# Side-chain swaps in a nanobody against a bacterial thioesterase domain

The target is a bacterial thioesterase domain-containing protein.

Target sequence: MERKQIARGHYLFAQANSLAVALIDAPVVLTGSARVRYKRPVQLGERVIAKAVVKVQKGNTYLISVYSYVEQDLVFKGQFIVTVPK

Starting nanobody, numbered sequentially like the target: QVQLVESGGGSVQAGGSLRLSCVASGDVSSIQVMGWFRQAPGKEREGVAALLRKFGLTYYADSVKGRFTVSLDNAKNTVYLQMNSLKPEDTALYYCAAAVWIDDDTLPAEHYDYWGQGTQVTVSA

Computed backbone of the complex, before any changes:
């Protein structure tokens, strides 16, 4: 039996962080902090779809929630606090 | 780990006021949400108020809006619940709670990671 490879957590984080930054329409967006939860391992070959929303905004600071799915399974969620420099 | 200790509970007549305090200690830098919950005898625990620590935003149950105010003193790691215009139906054991994650809804108890022991509030007619 061939061993299936597990997608690395760095991929899920990088995809989510890139989407969170891209969601803010500004020339420069900085990720100040992130909190992440990996809900299950993702196998090599599984297609991950990330969805992001602005949950909270106050001034130049945003809370972006990112939820990543394989089909209907939530496999990753992240909260990114991002800032648009003044 | 985070420890939460409530104080300020007591007995008051309807129309009165009380201020609850909750001191957080331990790994307090991890805390993103502070919340207040209450449980009356024979009822499920319900969310009363919550505060998002980094944003200063507050959320309230409909039954307490306009009467209760949650606030935070970051220097003392203390969250307060100012309860005004108290009613007999506010009688309950009040709990402080903290979460390291900001969920979509801040009032469900399952979203909170740390809990205090509770402080009793009794409001007589």
């Amino acid at each position: 039996m061939e061993r299936k490879q597990i997608a690395r957590g760095h991929y899920l984080f990088a995809q989510a962080n890139s989407l969170a930054v891209a969601l803010i329409d500004a020339p420069v967006v900085l990720t100040g902090s992130a909190r992440v939860r990996y809900k299950r391992p993702v196998q090599l070959g599984e297609r991950v779809i990330a969805k992001a929303v602005v949950k909270v905004q106050k001034g130049n600071t945003y809370l972006i929630s990112v939820y990543s799915y394989v089909e209907q399974d939530l496999v990753f969620k992240g909260q990114f606090i991002v800032t648009v420099p003044k | 780990q985070v420890q939460l200790v409530e104080s300020g509970g007591g007995s008051v007549q309807a129309g009165g006021s009380l201020r609850l305090s909750c001191v957080a200690s331990g790994d307090v830098s991890s805390i993103q949400v502070m919340g207040w919950f209450r449980q009356a005898p024979g009822k499920e625990r319900e969310g009363v108020a919550a505060l998002l620590r980094k944003f200063g935003l507050t959320y309230y149950a409909d039954s307490v809006k306009g009467r209760f105010t949650v606030s935070l003193d970051n220097a003392k790691n203390t969250v307060y619940l100012q309860m005004n215009s108290l009613k007999p139906e506010d009688t309950a054991l009040y709990y402080c709670a903290a979460a390291v994650w900001i969920d979509d809804d801040t009032l469900p108890a399952e979203h909170y990671d740390y809990w205090g022991q509770g402080t009793q509030v009794t409001v007589s007619a």

All structures here are predicted, and every change in binding is a computer model's assessment of them, not a measurement.

## G56R and D103I

The first candidate combines G56R with D103I and is a poorer predicted binder than the starting design. Originally, binder Gly56 only grazes target Lys58, and binder Asp103 lies at the fringe of target Lys77 and Gln79. After the swaps, no reliable binding arrangement emerges. Adding a positive charge and removing a negative one near lysines may be unfavorable, but neither swap is tested alone.

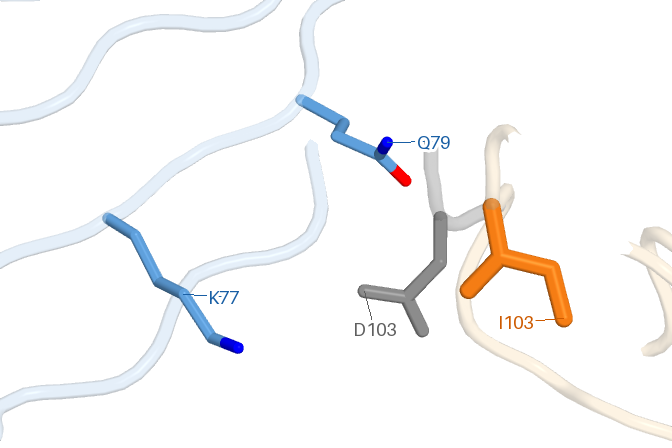
The D103I swap beside target Lys77 and Gln79, with the old side chain gray, the new one orange and target residues blue. Only one of the repeated predictions is pictured each time, with dashes for its possible hydrogen bonds; the description keeps to bonds found in a majority of the models.

## L57M and I102L

With L57M and I102L, predicted affinity is essentially unchanged. In the binder's CDR2, Met57 rests against target Val56, which Leu57 only brushed. In CDR3, Leu102 keeps isoleucine's contact with target Leu63 and its backbone hydrogen bond to target Gln79. Binder Gln32 also gains a hydrogen bond to Gln79, yet these additions bring no net benefit, and the starting design remains the running best.

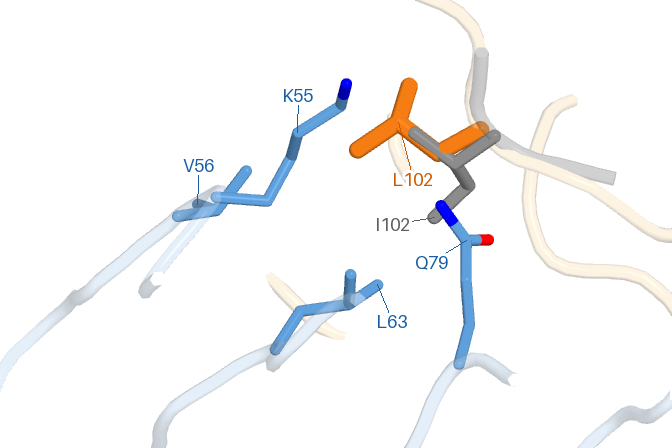
The I102L swap with target Lys55, Val56, Leu63 and Gln79.

## Q32L, G56L and L57N

Swapping in Q32L, G56L and L57N leaves the score about level, so none is kept. Binder Leu32 lies against target Arg35 as glutamine did, while binder positions 56 and 57 remain marginal to target Lys58 and Val56. Binder Phe55 loses its backbone hydrogen bond to Lys58 at no evident net cost.

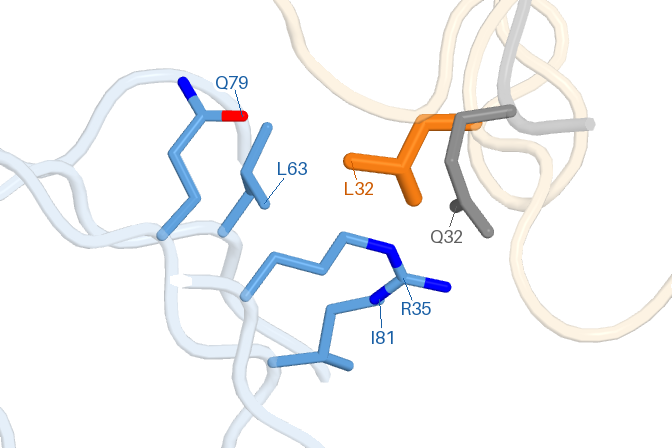
The Q32L swap with target Arg35, Leu63, Gln79 and Ile81.

## S29E, W101G and I102T

The modelled interface deteriorates under S29E, W101G and I102T. Binder Ser29 is peripheral, but Trp101 spreads over target Arg35, Val36, Arg37, Lys77, Gly78 and Gln79, and neighboring Ile102 meets target Leu63. The candidate cannot be placed with confidence. Stripping nonpolar surface from CDR3 is a likely cause, although the swaps are not separated.

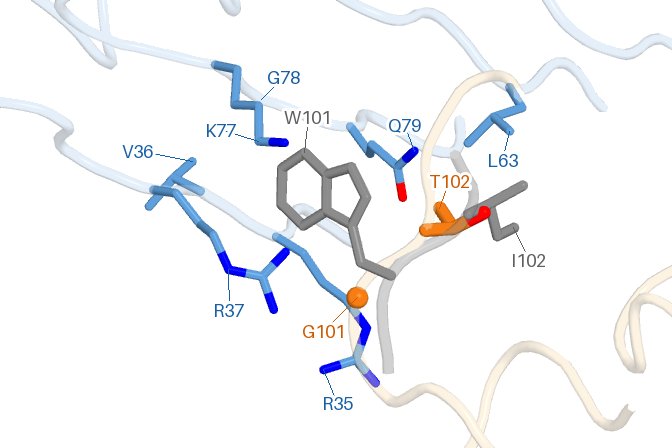
W101G and I102T laid onto the earlier design's pose, with target Arg35, Val36, Arg37, Leu63, Lys77, Gly78 and Gln79.

## F55Y

On its own, F55Y gives a predicted loss. Binder Phe55 nestles against target Val56, Thr61, Tyr62 and Leu63, and its backbone bonds to Lys58. Tyrosine adds just a hydroxyl, yet the binding mode becomes uncertain. The site may lack either room or a hydrogen-bond partner for that group.

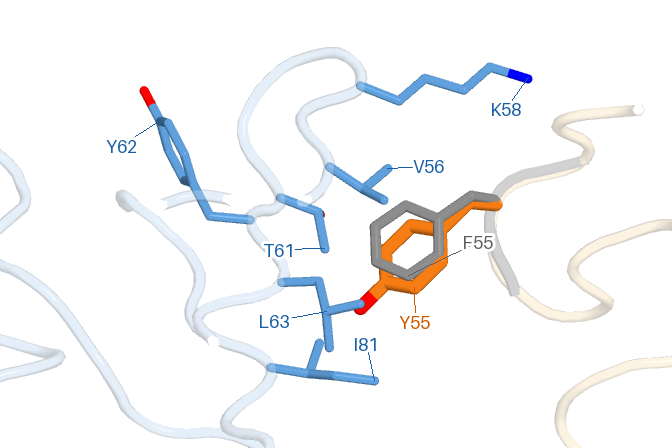
F55Y laid onto the earlier design's pose, with target Val56, Lys58, Thr61, Tyr62, Leu63 and Ile81.

## S30R, W101L and D103I

The candidate carrying S30R, W101L and D103I is inferior by the score and has no dependable placement. Binder Ser30 had a backbone hydrogen bond to target Arg35, which an incoming arginine could repel. Leucine probably cannot cover the strand surface that binder Trp101 does, and D103I again removes an acid near target Lys77. Any of these could contribute.

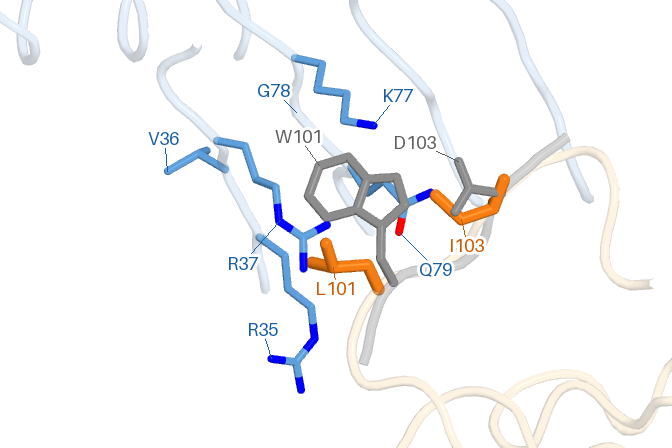
W101L and D103I laid onto the earlier design's pose, with target Arg35, Val36, Arg37, Lys77, Gly78 and Gln79.

## S30F

S30F makes no appreciable difference to predicted binding and is not adopted. The backbone hydrogen bond from binder position 30 to target Arg35 disappears, and phenylalanine makes only glancing contact with that residue. This CDR1 position evidently has room for a ring.

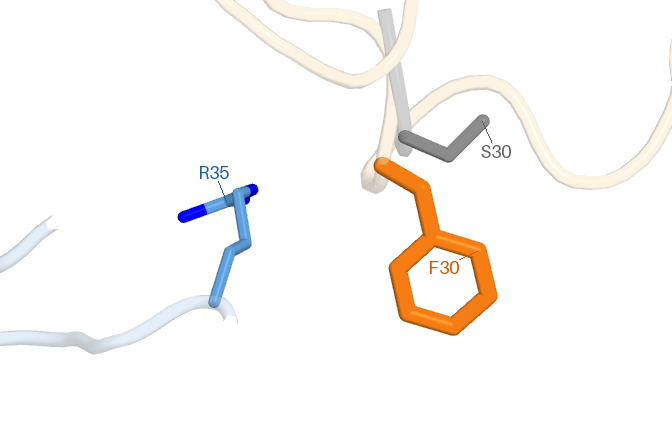
The S30F swap beside target Arg35.

## D104E

Predicted affinity holds steady with D104E, leaving the running best in place. Binder Asp104 forms a salt bridge with target Lys55 and a hydrogen bond to target Tyr67. The longer glutamate retains only the salt bridge, suggesting that the Tyr67 bond is dispensable.

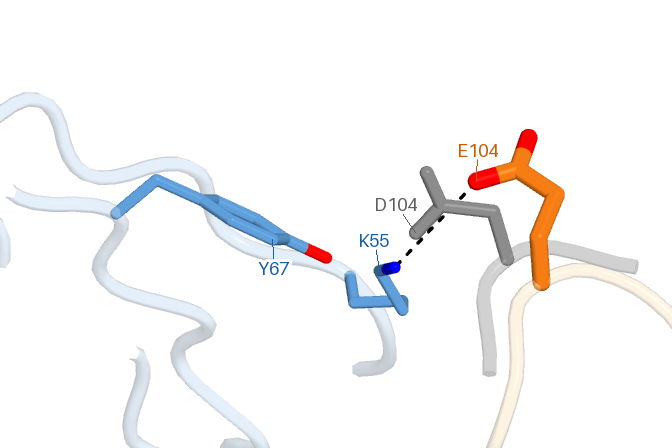
The D104E swap with target Lys55 and Tyr67.

## Q32W and F55K

Pairing Q32W with F55K yields a poorer predicted binder whose position on the target is unresolved. Binder Gln32 had leaned on target Arg35, while binder Phe55 occupied the patch around target Val56 and Leu63. A lysine there would bring charge to a largely nonpolar site near target Lys58. That is a plausible liability, but this pair cannot reveal what tryptophan contributes.

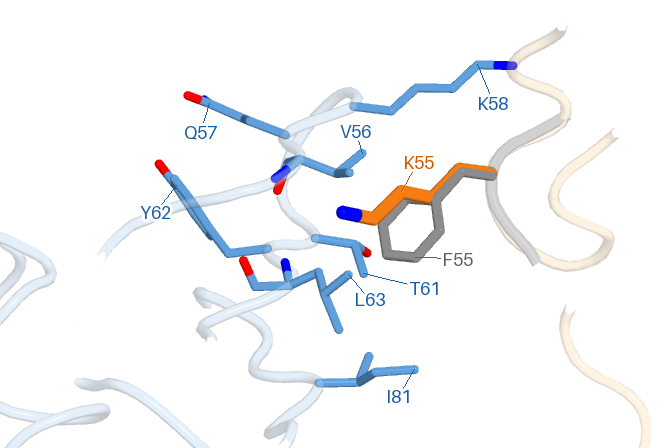
F55K laid onto the earlier design's pose, with target Val56, Gln57, Lys58, Thr61, Tyr62, Leu63 and Ile81.

## F55V

Predicted affinity is lower with F55V alone, and no convincing complex forms in the model. Valine is nonpolar but short and branched, so it probably cannot span target Val56, Thr61, Tyr62 and Leu63 as the binder's phenyl ring does. Hydrophobicity by itself appears insufficient.

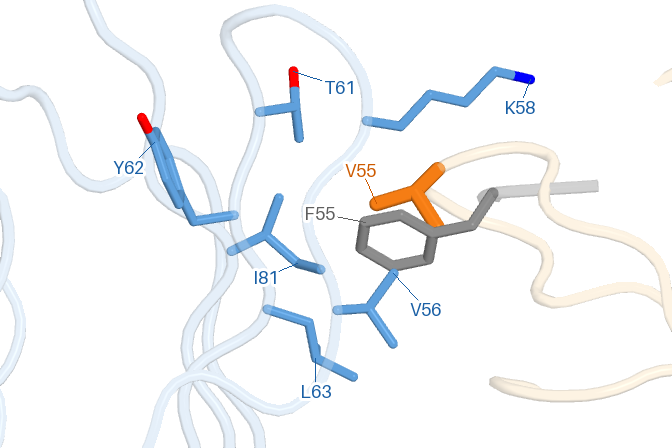
The F55V swap with target Val56, Lys58, Thr61, Tyr62, Leu63 and Ile81.

## I102S

The single swap I102S is inferior by the score. Binder Ile102 supplies a nonpolar contact with target Leu63 and a backbone hydrogen bond to Gln79, whereas the serine candidate has no trustworthy docking position. Since serine has the same backbone groups and leucine was tolerated, the missing hydrophobic bulk is the likely explanation.

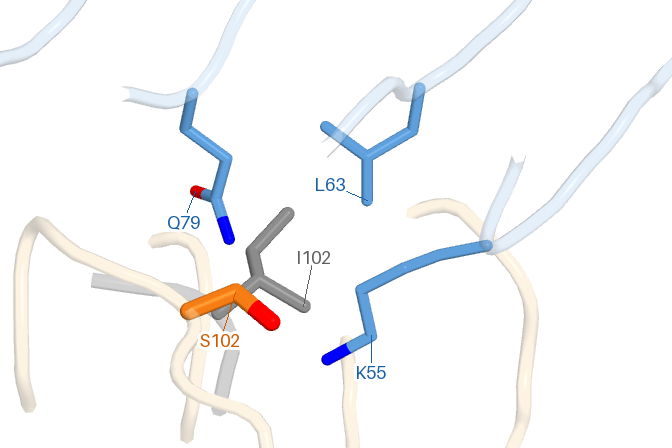
The I102S swap with target Lys55, Leu63 and Gln79.

## F55L, L57I and D104S

Together, F55L, L57I and D104S produce a predicted loss, and the binder's placement becomes doubtful. The swaps remove the binder's ring from the patch at target Tyr62 and Leu63, alter a marginal contact with Val56, and delete the acid that paired with target Lys55. The ring and the salt bridge are both plausible sources of the loss.

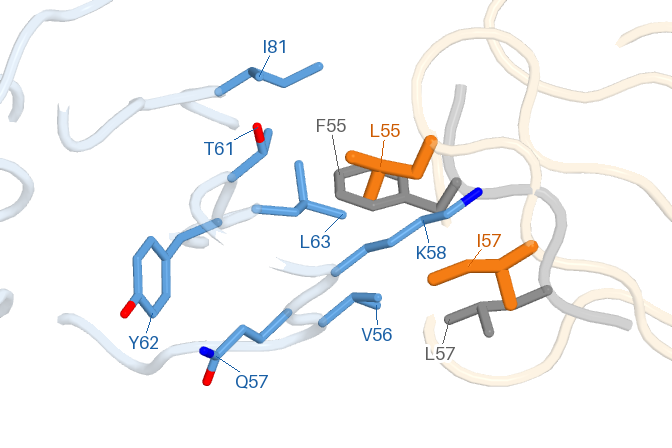
F55L and L57I with target Val56, Gln57, Lys58, Thr61, Tyr62, Leu63 and Ile81.

## S30Y and K54A

With S30Y and K54A, the modelled interface improves, and this candidate becomes the running best. Binder Tyr30 preserves the backbone hydrogen bond to target Arg35 and also settles against that residue. Binder Ala54 only skims target Ile81, where lysine made fuller contact. The gain could reflect the tyrosine contact, the removal of positive charge facing a basic surface, or both. Phenylalanine's neutral result at position 30 suggests that a ring alone is not enough.

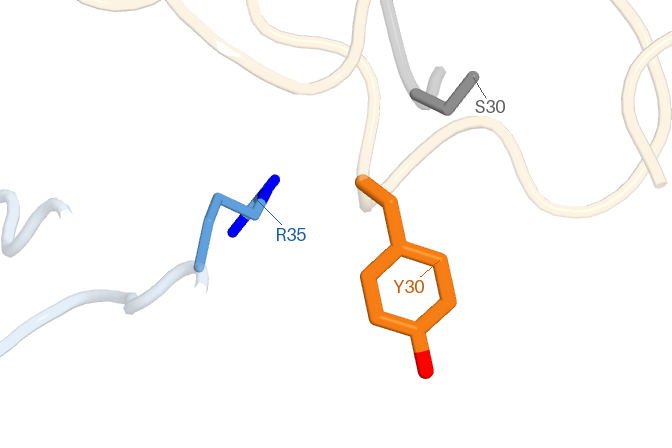
The S30Y swap beside target Arg35.

## Y30R, F55W and D104S

Applied to the new running best, Y30R, F55W and D104S cause a large predicted loss, with no credible bound arrangement. Binder Arg30 would put like charges together at target Arg35, binder Trp55 may be too large for phenylalanine's site, and binder Ser104 cannot form the salt bridge to target Lys55. Their individual costs are unknown.

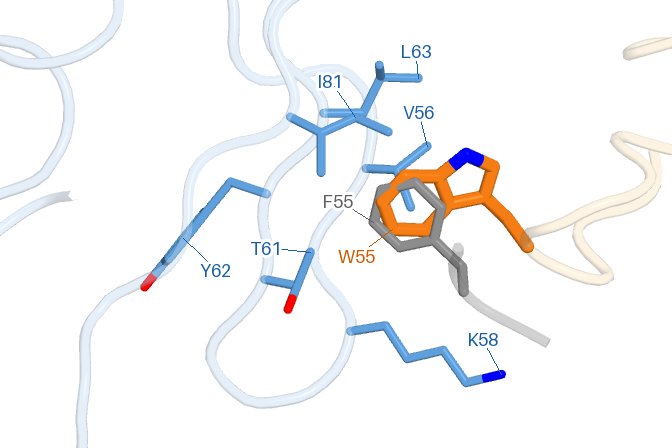
The F55W swap with target Val56, Lys58, Thr61, Tyr62, Leu63 and Ile81.

## Q32W

Q32W by itself gives a better predicted binder and joins S30Y and K54A in the running best. Where binder Gln32 lay against target Arg35, tryptophan also reaches Ser33, Ala34, Gln79 and Ile81. Its broad, flat ring seems to cover neighboring strands in a way that glutamine and leucine do not. The earlier loss with Q32W therefore probably came from F55K, though the background also differed.

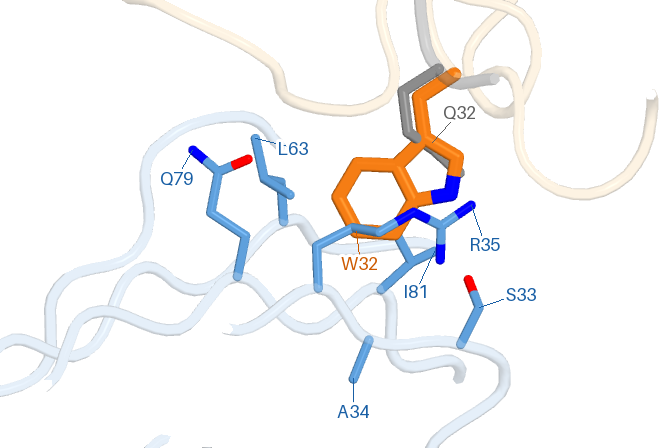
The Q32W swap with target Ser33, Ala34, Arg35, Leu63, Gln79 and Ile81.

## V100T

The score is about the same after V100T, so the running best keeps valine. Either residue at binder position 100 makes a backbone hydrogen bond to target Arg35. Threonine has nearly valine's shape, and a main-chain bond need not depend on side-chain polarity.

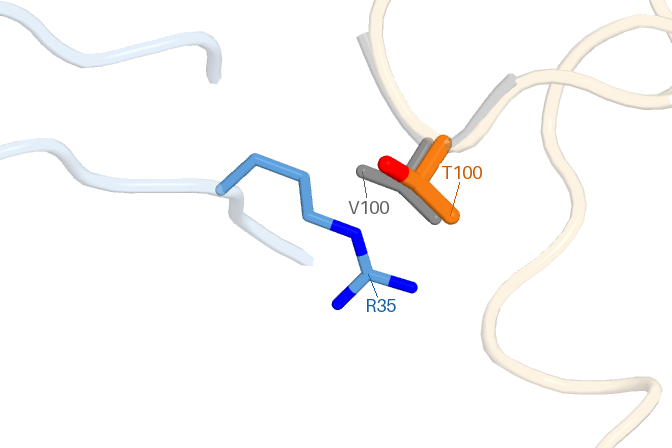
The V100T swap beside target Arg35.

## V100T, T106K and A109P

Combining V100T with T106K and A109P brings a predicted gain, and all three swaps are kept. Binder Thr100 maintains the backbone bond to target Arg35, while binder positions 106 and 109 have no persistent target contact before or after. The contacts do not explain the gain. Because V100T alone was neutral, the other swaps or the combination presumably matter, perhaps through proline stiffening CDR3.

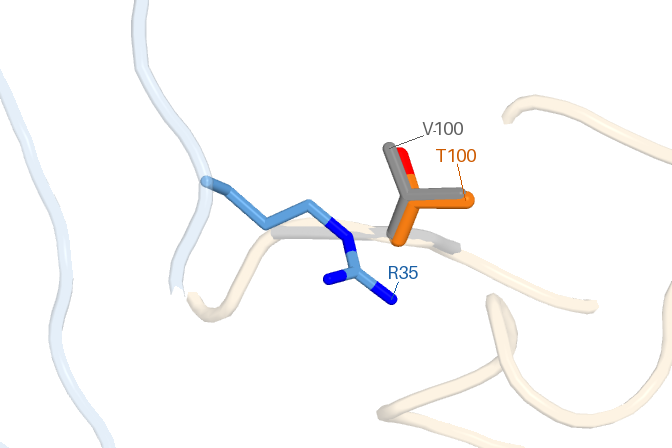
The V100T swap in this candidate, beside target Arg35.

## The resulting design and what the target favors

The best design overall carries S30Y, Q32W, K54A, V100T, T106K and A109P. It is a far better predicted binder than the start, although its modelled interface is only moderately certain.

Final sequence: QVQLVESGGGSVQAGGSLRLSCVASGDVSYIWVMGWFRQAPGKEREGVAALLRAFGLTYYADSVKGRFTVSLDNAKNTVYLQMNSLKPEDTALYYCAAATWIDDDKLPPEHYDYWGQGTQVTVSA

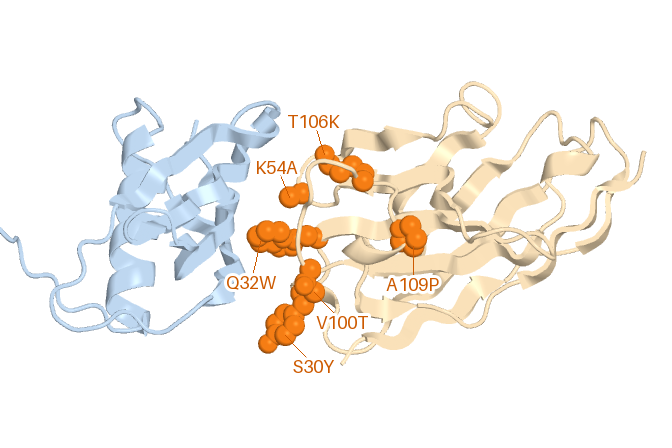
The whole final complex, with the target pale blue, the binder pale orange and side chains that differ from the start as orange spheres.

The predictions favor broad aromatic coverage of the target's strands. Binder Trp32 covers the area around target Arg35, Gln79 and Ile81. Binder Trp101 spans Arg35 to Arg37 and Lys77 to Gln79, although its replacements were only tried alongside other swaps. Binder position 55 favors phenylalanine against target Val56, Thr61, Tyr62 and Leu63, and position 102 favors isoleucine or leucine beside target Leu63.

Backbone hydrogen bonds from binder positions 30, 55, 100 and 102 complement this packing. Tyr30 and Ala54 are favored as a pair, though only Tyr30's backbone bond persists in the final model. Either acid at binder position 104 can pair with target Lys55.

The predictions argue against replacing binder Phe55, even with tyrosine, and against a small polar residue at position 102. More tentatively, they discourage shrinking Trp101, removing the acids at binder positions 103 and 104, or adding positive charge near target Arg35 and Lys58.